Nanobody design against a copper(I)-binding protein from Candidatus Kentron

An arginine stands out at this site, a positive charge in a stretch of chain rich in acidic residues. It belongs to the target, a copper(I)-binding protein from an unclassified Candidatus Kentron, and the binder is a nanobody that covers the arginine's loop and the neighbouring strands. All structures and outcomes here are computed, and none has been confirmed by experiment.

Target sequence: MRTIVISLLLVVWTATGCTMDRSEADITITDPWIREAPPGANALAGYMLLRNRSDTDINLVNAEGPDFDTIMFHETITRSGMATMVHLEQIRIPGQKQIAFQPGGMHLMLMQPKRNLTVGDESTIILTFAGGKEVIAEFKVRKSSSNHTTISGDSNTNSKHH

Starting nanobody sequence: QVQLAETGGGLVQPGGARTLSCAASESVLSLDSIGWYRQAPGKPRELVAEISRDGKIKYGDSLKGRFTISRDNAANTVNLQMNNLAPEDTALYYCNAAVVSGSIIILYWGQGTQVTVSS

Predicted complex (target, then binder):
């Protein structure tokens, strides 16, 4: 044990040293997640914190994943006490800034799920930026808010959403 | 931010050979992987070959052992030797690098270089 501990410390030190020379990411994603919806829902909502660590603007122009037919960007806007959902063709993230996708604001609209997604599942989402850069992230499915005050499929964008 | 530049594409006769080269703007040892993908007309982009930081190599299933990837760490390049080329190898060939950051993977792509195998 004592000699093994010494050898393990040397191996661990060299292993961690190897990772210290890695390229730093110019885009980071924090807390990527999907809100669970009732079985058979036509769409789910995805959320994340997206940070631009570079000095130049980036534009998120597409999202896709194997578990969905289509992924769109939406924003909930409140005017005069009324919430409306607006489709966004792309999302600009200025240099050194971040954009939050969160309930009641901006979100990924994950259309026509190809399988049931339940709490604890992960779904791969590929984000494409102008210029061709891609970010692959695993979104974790989490429980809906308590009381389910927003019912899936009861939006004004039901069968006419597009 | 990683920039990748491909060279070596062009027209090739069936049965011919060609070497593609990709120059990286950062040390290839600072990337979690670097390699080649291709996209033929009307088909999805597919893996051709990649080499991880530790030197482990993976080839796409459809290559039948005809392609060899190598990495030149001093030159910051990755090369794809393609032998016995056939019309089905006609595609836009992309250099690709991956950087792992926490729970995400960032993919950087070159502009691509066209390889055309005349029938």
């Amino acid at each position: 044990m004592r000699t093994i501990v010494i050898s393990l410390l040397l191996v661990v030190w060299t292993a961690t040293g190897c990772t210290m020379d890695r390229s730093e990411a110019d885009i980071t994603i924090t807390d990527p997640w999907i809100r669970e919806a009732p079985p058979g829902a036509n769409a789910l909502a995805g959320y994340m914190l997206l940070r631009n660590r570079s000095d130049t603007d980036i534009n998120l122009v597409n999202a896709e994943g194997p578990d969905f037919d289509t992924i769109m960007f939406h924003e909930t806007i409140t005017r005069s006490g009324m919430a409306t959902m607006v489709h966004l063709e792309q999302i600009r993230i200025p240099g050194q800034k971040q954009i939050a996708f969160q309930p009641g604001g901006m979100h990924l609209m994950l259309m026509q799920p190809k399988r049931n997604l339940t709490v604890g599942d992960e779904s791969t989402i590929i984000l494409t930026f102008a210029g061709g850069k891609e970010v692959i992230a695993e979104f974790k499915v989490r429980k809906s808010s308590s009381n389910h005050t927003t019912i899936s499929g009861d939006s004004n964008t039901n069968s006419k959403h597009h | 931010q990683v920039q990748l530049a491909e060279t070596g594409g062009g027209l090739v006769q069936p049965g011919g050979a060609r070497t593609l080269s990709c120059a990286a703007s950062e040390s290839v040892l600072s990337l979690d992987s670097i390699g080649w993908y291709r996209q033929a007309p009307g088909k999805p982009r597919e893996l051709v070959a990649e080499i991880s930081r530790d030197g482990k190599i993976k080839y796409g299933d459809s290559l039948k052992g005809r392609f060899t990837i190598s990495r030149d760490n001093a030159a910051n390049t990755v090369n794809l030797q393609m032998n016995n080329l056939a019309p089905e190898d006609t595609a836009l060939y992309y250099c690709n690098a991956a950087v792992v950051s926490g729970s995400i993977i960032i993919l950087y792509w070159g502009q691509g270089t066209q390889v055309t195998v005349s029938s």

Numbering is sequential along each chain and follows no antibody scheme. In the starting design, CDR1 meets the target loop: binder Asp32 forms a salt bridge with the arginine, Arg22, while binder Glu26 and Ser30 hydrogen bond to target Ser23. CDR3 runs alongside a target strand, pairing backbones with its Glu134 and Ile136. Each candidate is made from the template, meaning the best design so far, and is compared with it.

The first candidate mutates binder Asp32 to Trp and Ile106 to Tyr, and predicted binding is greatly reduced. In the template, Asp32 pairs with target Arg22, and Ile106 in CDR3 nestles among target Ala25, Ile27, Lys133 and Val135. The candidate has no reliable placement on the target. Loss of the charge pair and crowding by a larger ring are both plausible causes, and they cannot be separated here.

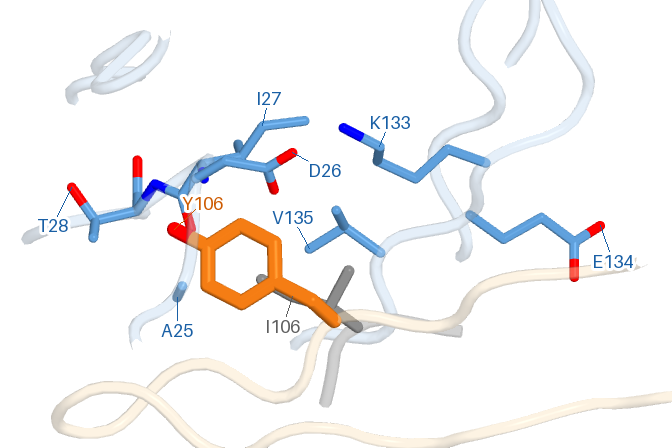
Ile106 to Tyr is laid onto the template's pose, with the old side chain gray, the new one orange and target residues, including Ala25, Ile27, Lys133 and Val135, blue. Each close-up shows one of several predicted models, with close polar atoms joined by dashes; the text follows the consensus of the predictions, so the two can differ.

Mutating binder Ile105 to Val leaves predicted binding essentially unchanged, and the template stays. Either residue at this CDR3 position makes the same main-chain hydrogen bond with target Ile136. Both are beta-branched and suit an extended strand, so the missing carbon probably matters little to a contact made by the backbone.

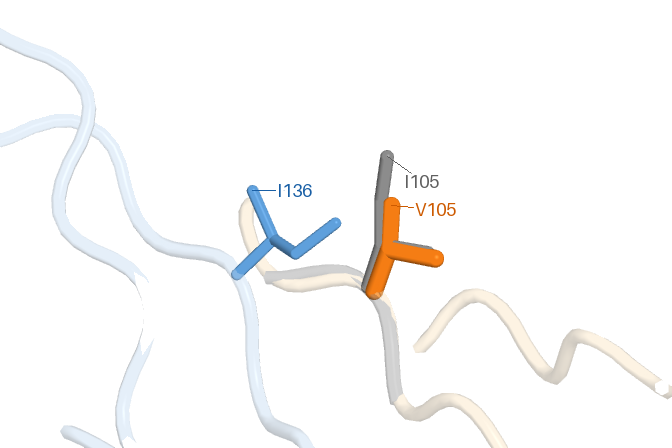
Ile105 to Val is shown beside target Ile136.

Binder Asp32 to Tyr together with Leu107 to Tyr is predicted to impair binding severely. The first mutation removes the charge facing target Arg22. The second puts a large ring in CDR3 where leucine rests against target Glu134 and Ile136 and bonds to the backbone of Glu134. The resulting complex is too uncertain to show what either tyrosine does.

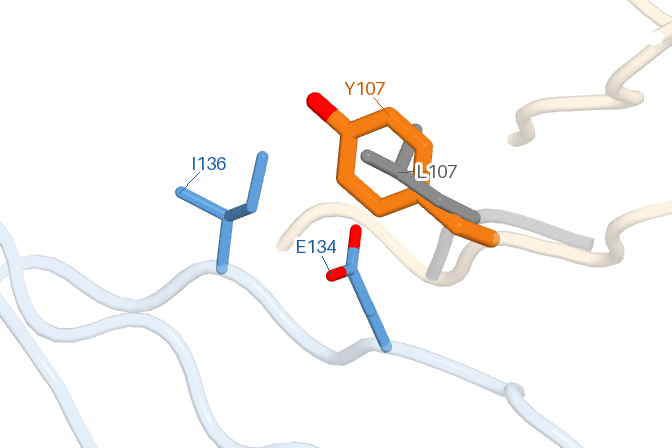
Leu107 to Tyr is overlaid on the template's pose near target Glu134 and Ile136.

With binder Tyr108 to Asp, predicted affinity is far lower. This CDR3 tyrosine hydrogen bonds to target Asp26 and lies against target Lys133, whereas the candidate finds no dependable binding position. Aspartate lacks the ring and would bring a negative charge toward the target's own aspartate, either of which could account for the loss.

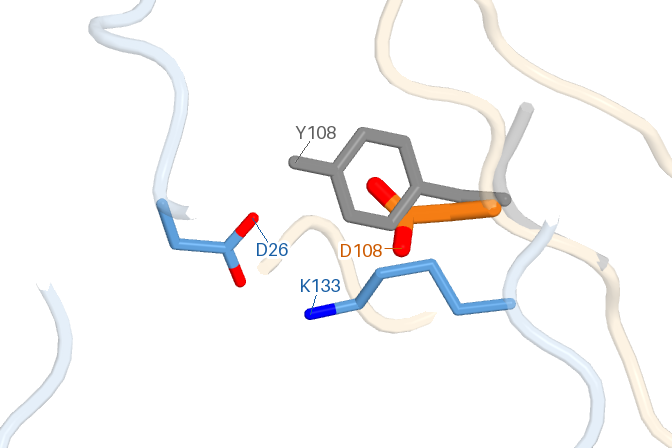
Tyr108 to Asp is placed on the template's pose with target Asp26 and Lys133.

The next candidate combines binder Asp32 to Trp with Leu107 to Asn and is predicted to bind much more weakly. It gives up both the acid that pairs with target Arg22 and the nonpolar side chain next to target Ile136. No trustworthy arrangement of the chains emerges, and this candidate alone cannot divide the cost between the mutations.

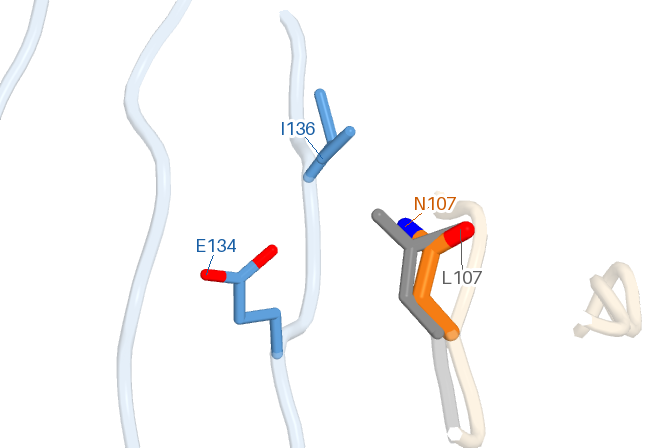
Leu107 to Asn, from the candidate that also carries Trp32, appears with target Glu134 and Ile136.

Predicted binding is reduced by binder Leu31 to Pro in CDR1 combined with Arg53 to Thr in CDR2. Leu31 only grazes target Ser23, and Arg53 leans on target Arg22 despite their like charges. Neither replacement keeps a steady contact. The nanobody also shifts, so that its Glu26 loses the hydrogen bond to target Ser23, and its Ser30 loses both backbone pairing with that serine and contact with target Arg22. Proline may distort CDR1, or Arg53 may give more in packing than it costs in repulsion.

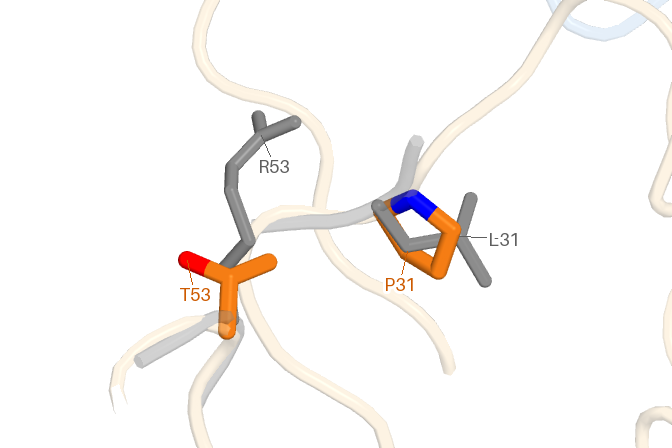
Arg53 to Thr and Leu31 to Pro are shown with the old binder laid onto the new pose, with no target residue near enough to draw.

On its own, binder Leu107 to Asn is predicted to be harmful. Leucine's contacts with target Glu134 and Ile136 give way to an uncertain complex. Asparagine is similar in size but polar, which suggests that the position needs nonpolar surface. The loss is smaller than when Asp32 to Trp accompanies it, so that mutation appears to carry a cost of its own.

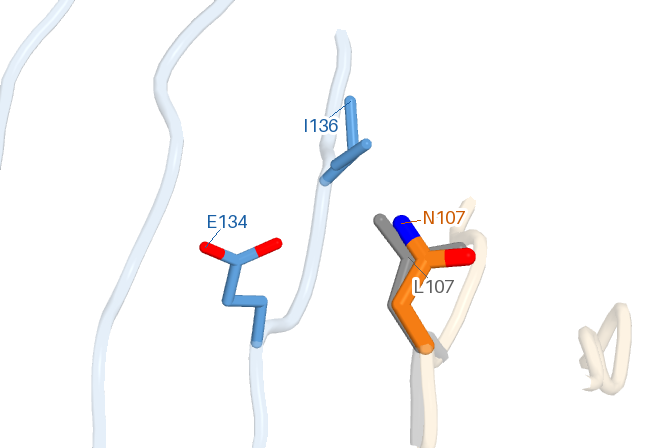
Leu107 to Asn as a single mutation is shown next to target Glu134 and Ile136.

Shortening binder Glu26 to Asp is predicted to improve binding, and this candidate becomes the template. The CDR1 residue keeps its hydrogen bond to target Ser23, and binder Val99 in CDR3 gains a contact with target Ala25. A shorter side chain making the same bond may let the nanobody settle closer to the target loop. Both chains now have an Asp26.

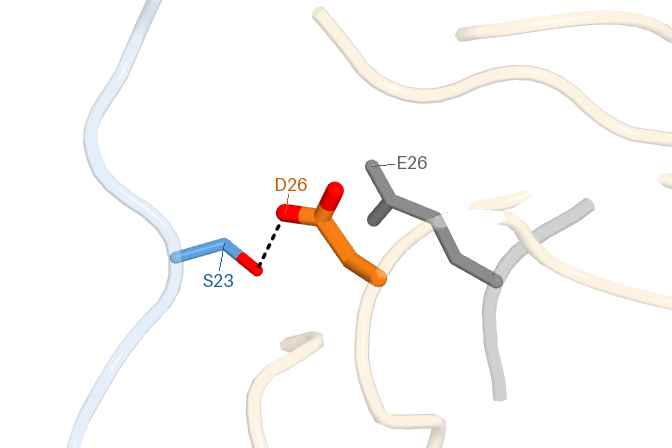
Binder Glu26 to Asp is shown with target Ser23.

Binder Ser30 to Ala with Lys56 to Tyr gives much lower predicted affinity. In the template, Ser30 fits against target Arg22 and Ser23 and bonds to the latter through both main chain and hydroxyl, while Lys56 in CDR2 has no lasting contact. The candidate cannot be placed with confidence. The missing hydroxyl is the more obvious suspect, but an effect of the new tyrosine is not excluded.

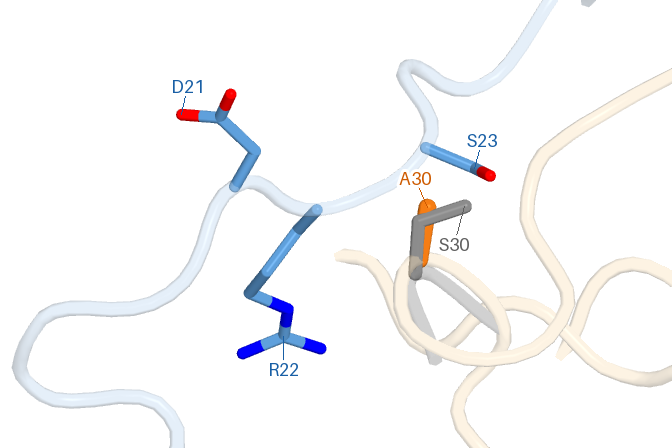
Ser30 to Ala is superimposed on the template's pose by target Asp21, Arg22 and Ser23.

Enlarging binder Tyr108 to Trp is predicted to be very harmful. The tyrosine lies against target Asp26 and Lys133 and hydrogen bonds to the aspartate, but with tryptophan the binding mode is unresolved. An aromatic ring alone is apparently not enough. Taken with the aspartate result at this position, this suggests that the site suits tyrosine's particular size and hydroxyl placement.

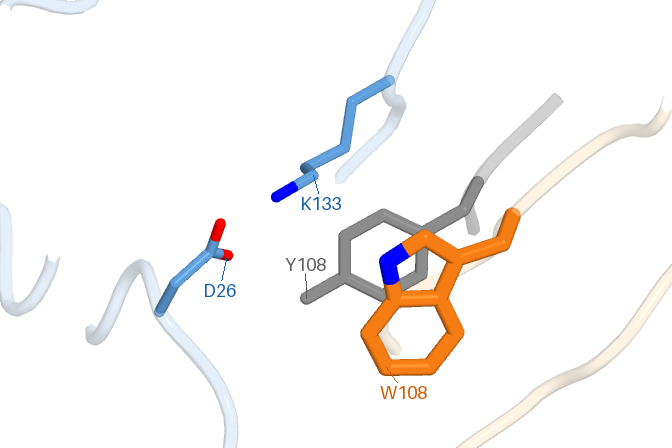
Tyr108 to Trp is drawn with target Asp26 and Lys133.

Reverting binder Asp26 to Glu while mutating Lys56 to Ala reduces predicted binding. Glutamate still hydrogen bonds to target Ser23, and position 56 has no regular partner before or after, but binder Val99 loses its contact with that serine. The direction agrees with the earlier preference for aspartate, although the alanine may contribute.

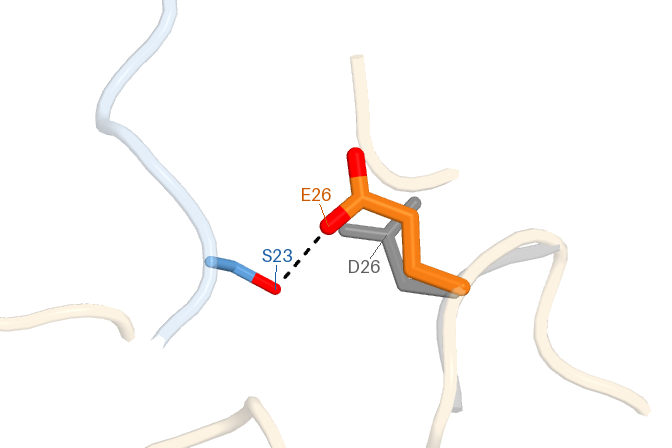
Binder Asp26 to Glu appears beside target Ser23.

Predicted affinity is lower with binder Ser103 to Val in CDR3. Serine only brushes target Ile136, whereas valine settles against target Pro32. A new nonpolar contact would ordinarily be expected to help, so the contacts do not explain this result.

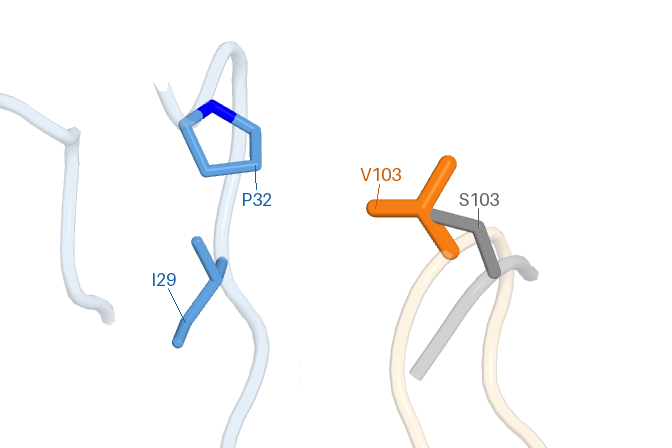
Ser103 to Val is shown near target Ile29 and Pro32.

The mutation of binder Val99 to Thr is predicted to impair binding sharply. Valine sits against target Ser23 and Ala25, and the threonine candidate has no well-defined position on the target. The side chains are nearly the same shape, with a hydroxyl in place of a methyl, so the likely cost is partly burying a polar group without a good partner.

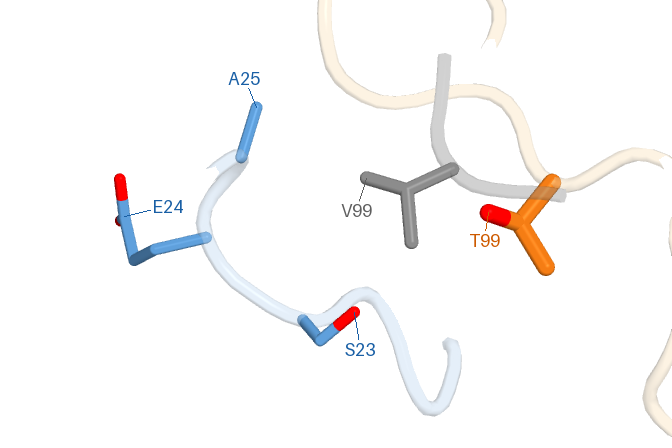
Val99 to Thr is shown with target Ser23, Glu24 and Ala25.

After binder Leu107 to Asp, predicted binding is greatly reduced. In the current template, leucine touches target Leu8 and Ile136 and pairs with the backbone of target Glu134. With aspartate, no credible complex is modelled. An acid here would remove nonpolar surface and could also repel that glutamate, which fits a larger loss than neutral asparagine causes alone.

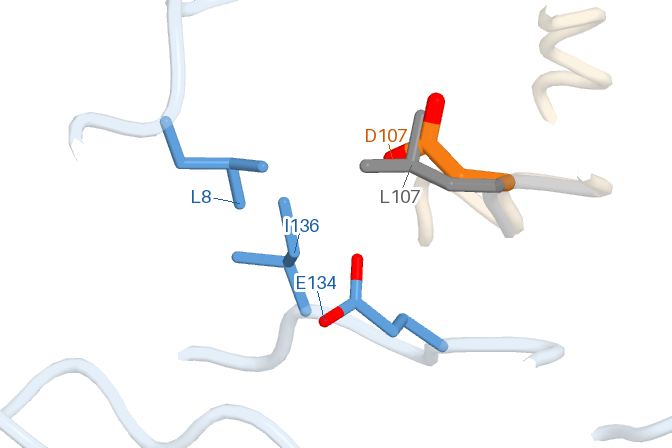
Leu107 to Asp is laid onto the template's pose among target Leu8, Glu134 and Ile136.

A pair of CDR1 mutations, Ser30 to Asp and Ser33 to His, makes predicted affinity far lower. Binder Ser30 is closely bonded to target Ser23, while Ser33 has no consistent contact, and the candidate's own contacts are too uncertain to read. Target Arg22 might seem to invite an aspartate, but target Asp21 is also near, and the fit may allow only serine. The bulkier histidine could also be responsible.

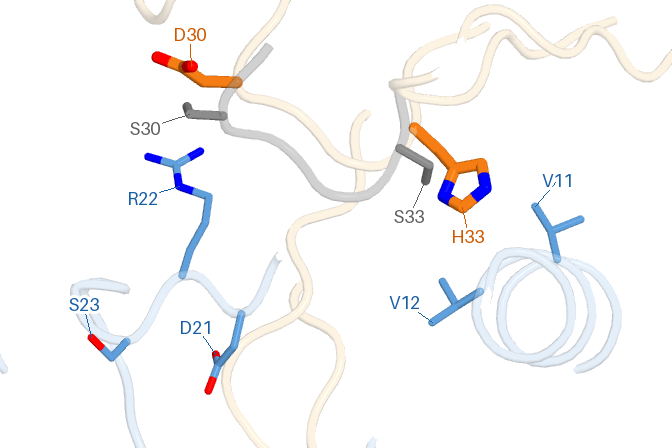
Ser30 to Asp and Ser33 to His appear with target Val11, Val12, Asp21, Arg22 and Ser23.

In CDR2, binder Glu50 to Tyr is predicted to be strongly harmful. Glutamate makes only glancing contact with target Val11, yet the tyrosine candidate cannot be positioned reliably. So slight a contact does not account for the loss, though an indirect effect on the nanobody's loops is possible.

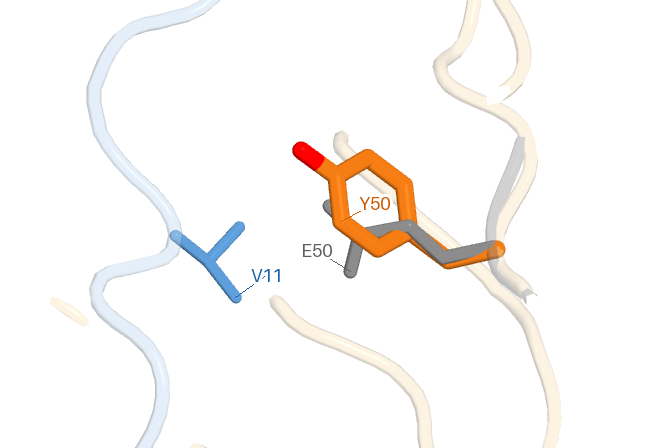
Glu50 to Tyr is overlaid on the template's pose near target Val11.

Binder Ser103 to Arg with Ile106 to Val, both in CDR3, gives higher predicted affinity, and both mutations are carried forward. Where serine scarcely reaches target Ile136, arginine forms a salt bridge with target Glu122. Valine keeps the contacts with target Ala25, Lys133 and Val135 but gives up Ile27. Elsewhere, binder Val99 now meets target Glu24, and binder Tyr108 adds a hydrogen bond to the backbone of target Asp26. The new charge pair and a closer seating around the smaller valine may both help, but neither mutation is tested alone.

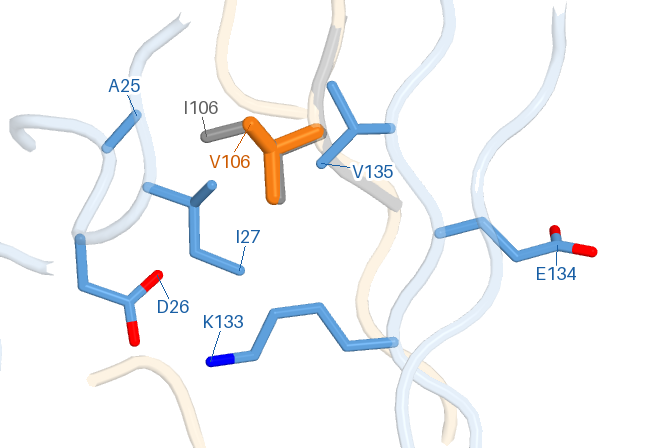
Ile106 to Val is shown among target Ala25, Asp26, Ile27, Lys133, Glu134 and Val135.

This candidate is the best design overall. It differs from the start by Glu26 to Asp, Ser103 to Arg and Ile106 to Val, its predicted binding is greatly improved over the starting design, and its interface is modelled with confidence.

Final nanobody sequence: QVQLAETGGGLVQPGGARTLSCAASDSVLSLDSIGWYRQAPGKPRELVAEISRDGKIKYGDSLKGRFTISRDNAANTVNLQMNNLAPEDTALYYCNAAVVSGRIIVLYWGQGTQVTVSS

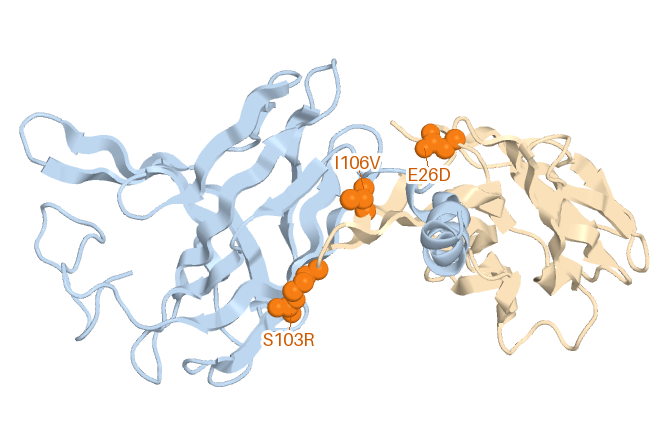
The whole final complex shows the target in pale blue and the binder in pale orange, with side chains that differ from the start as orange spheres.

The predictions favor a binder that holds both the target's Arg22 loop and its Glu134 to Ile136 strand. At the loop, they favor short polar side chains, binder Asp26 and Ser30, facing target Ser23, an acid at binder position 32 facing the arginine, and nonpolar Val99 against target Ser23 to Ala25. The evidence for positions 30 and 32 comes only from paired mutations.

Along the strand, the favored design pairs backbones through binder positions 105 and 107, with isoleucine or valine at the first and leucine at the second. Binder Ile104 and Val106 supply aliphatic packing, Tyr108 bonds to target Asp26, Trp109 bonds to target Glu134, and Arg103 reaches target Glu122, although positions 104 and 109 are untested. The predictions argue against polar replacements at binder positions 99 and 107, aspartate or tryptophan at 108, and valine at 103. They also call for caution with new aromatic bulk, since every candidate that introduces a tyrosine or tryptophan, alone or in a pair, has far lower predicted affinity.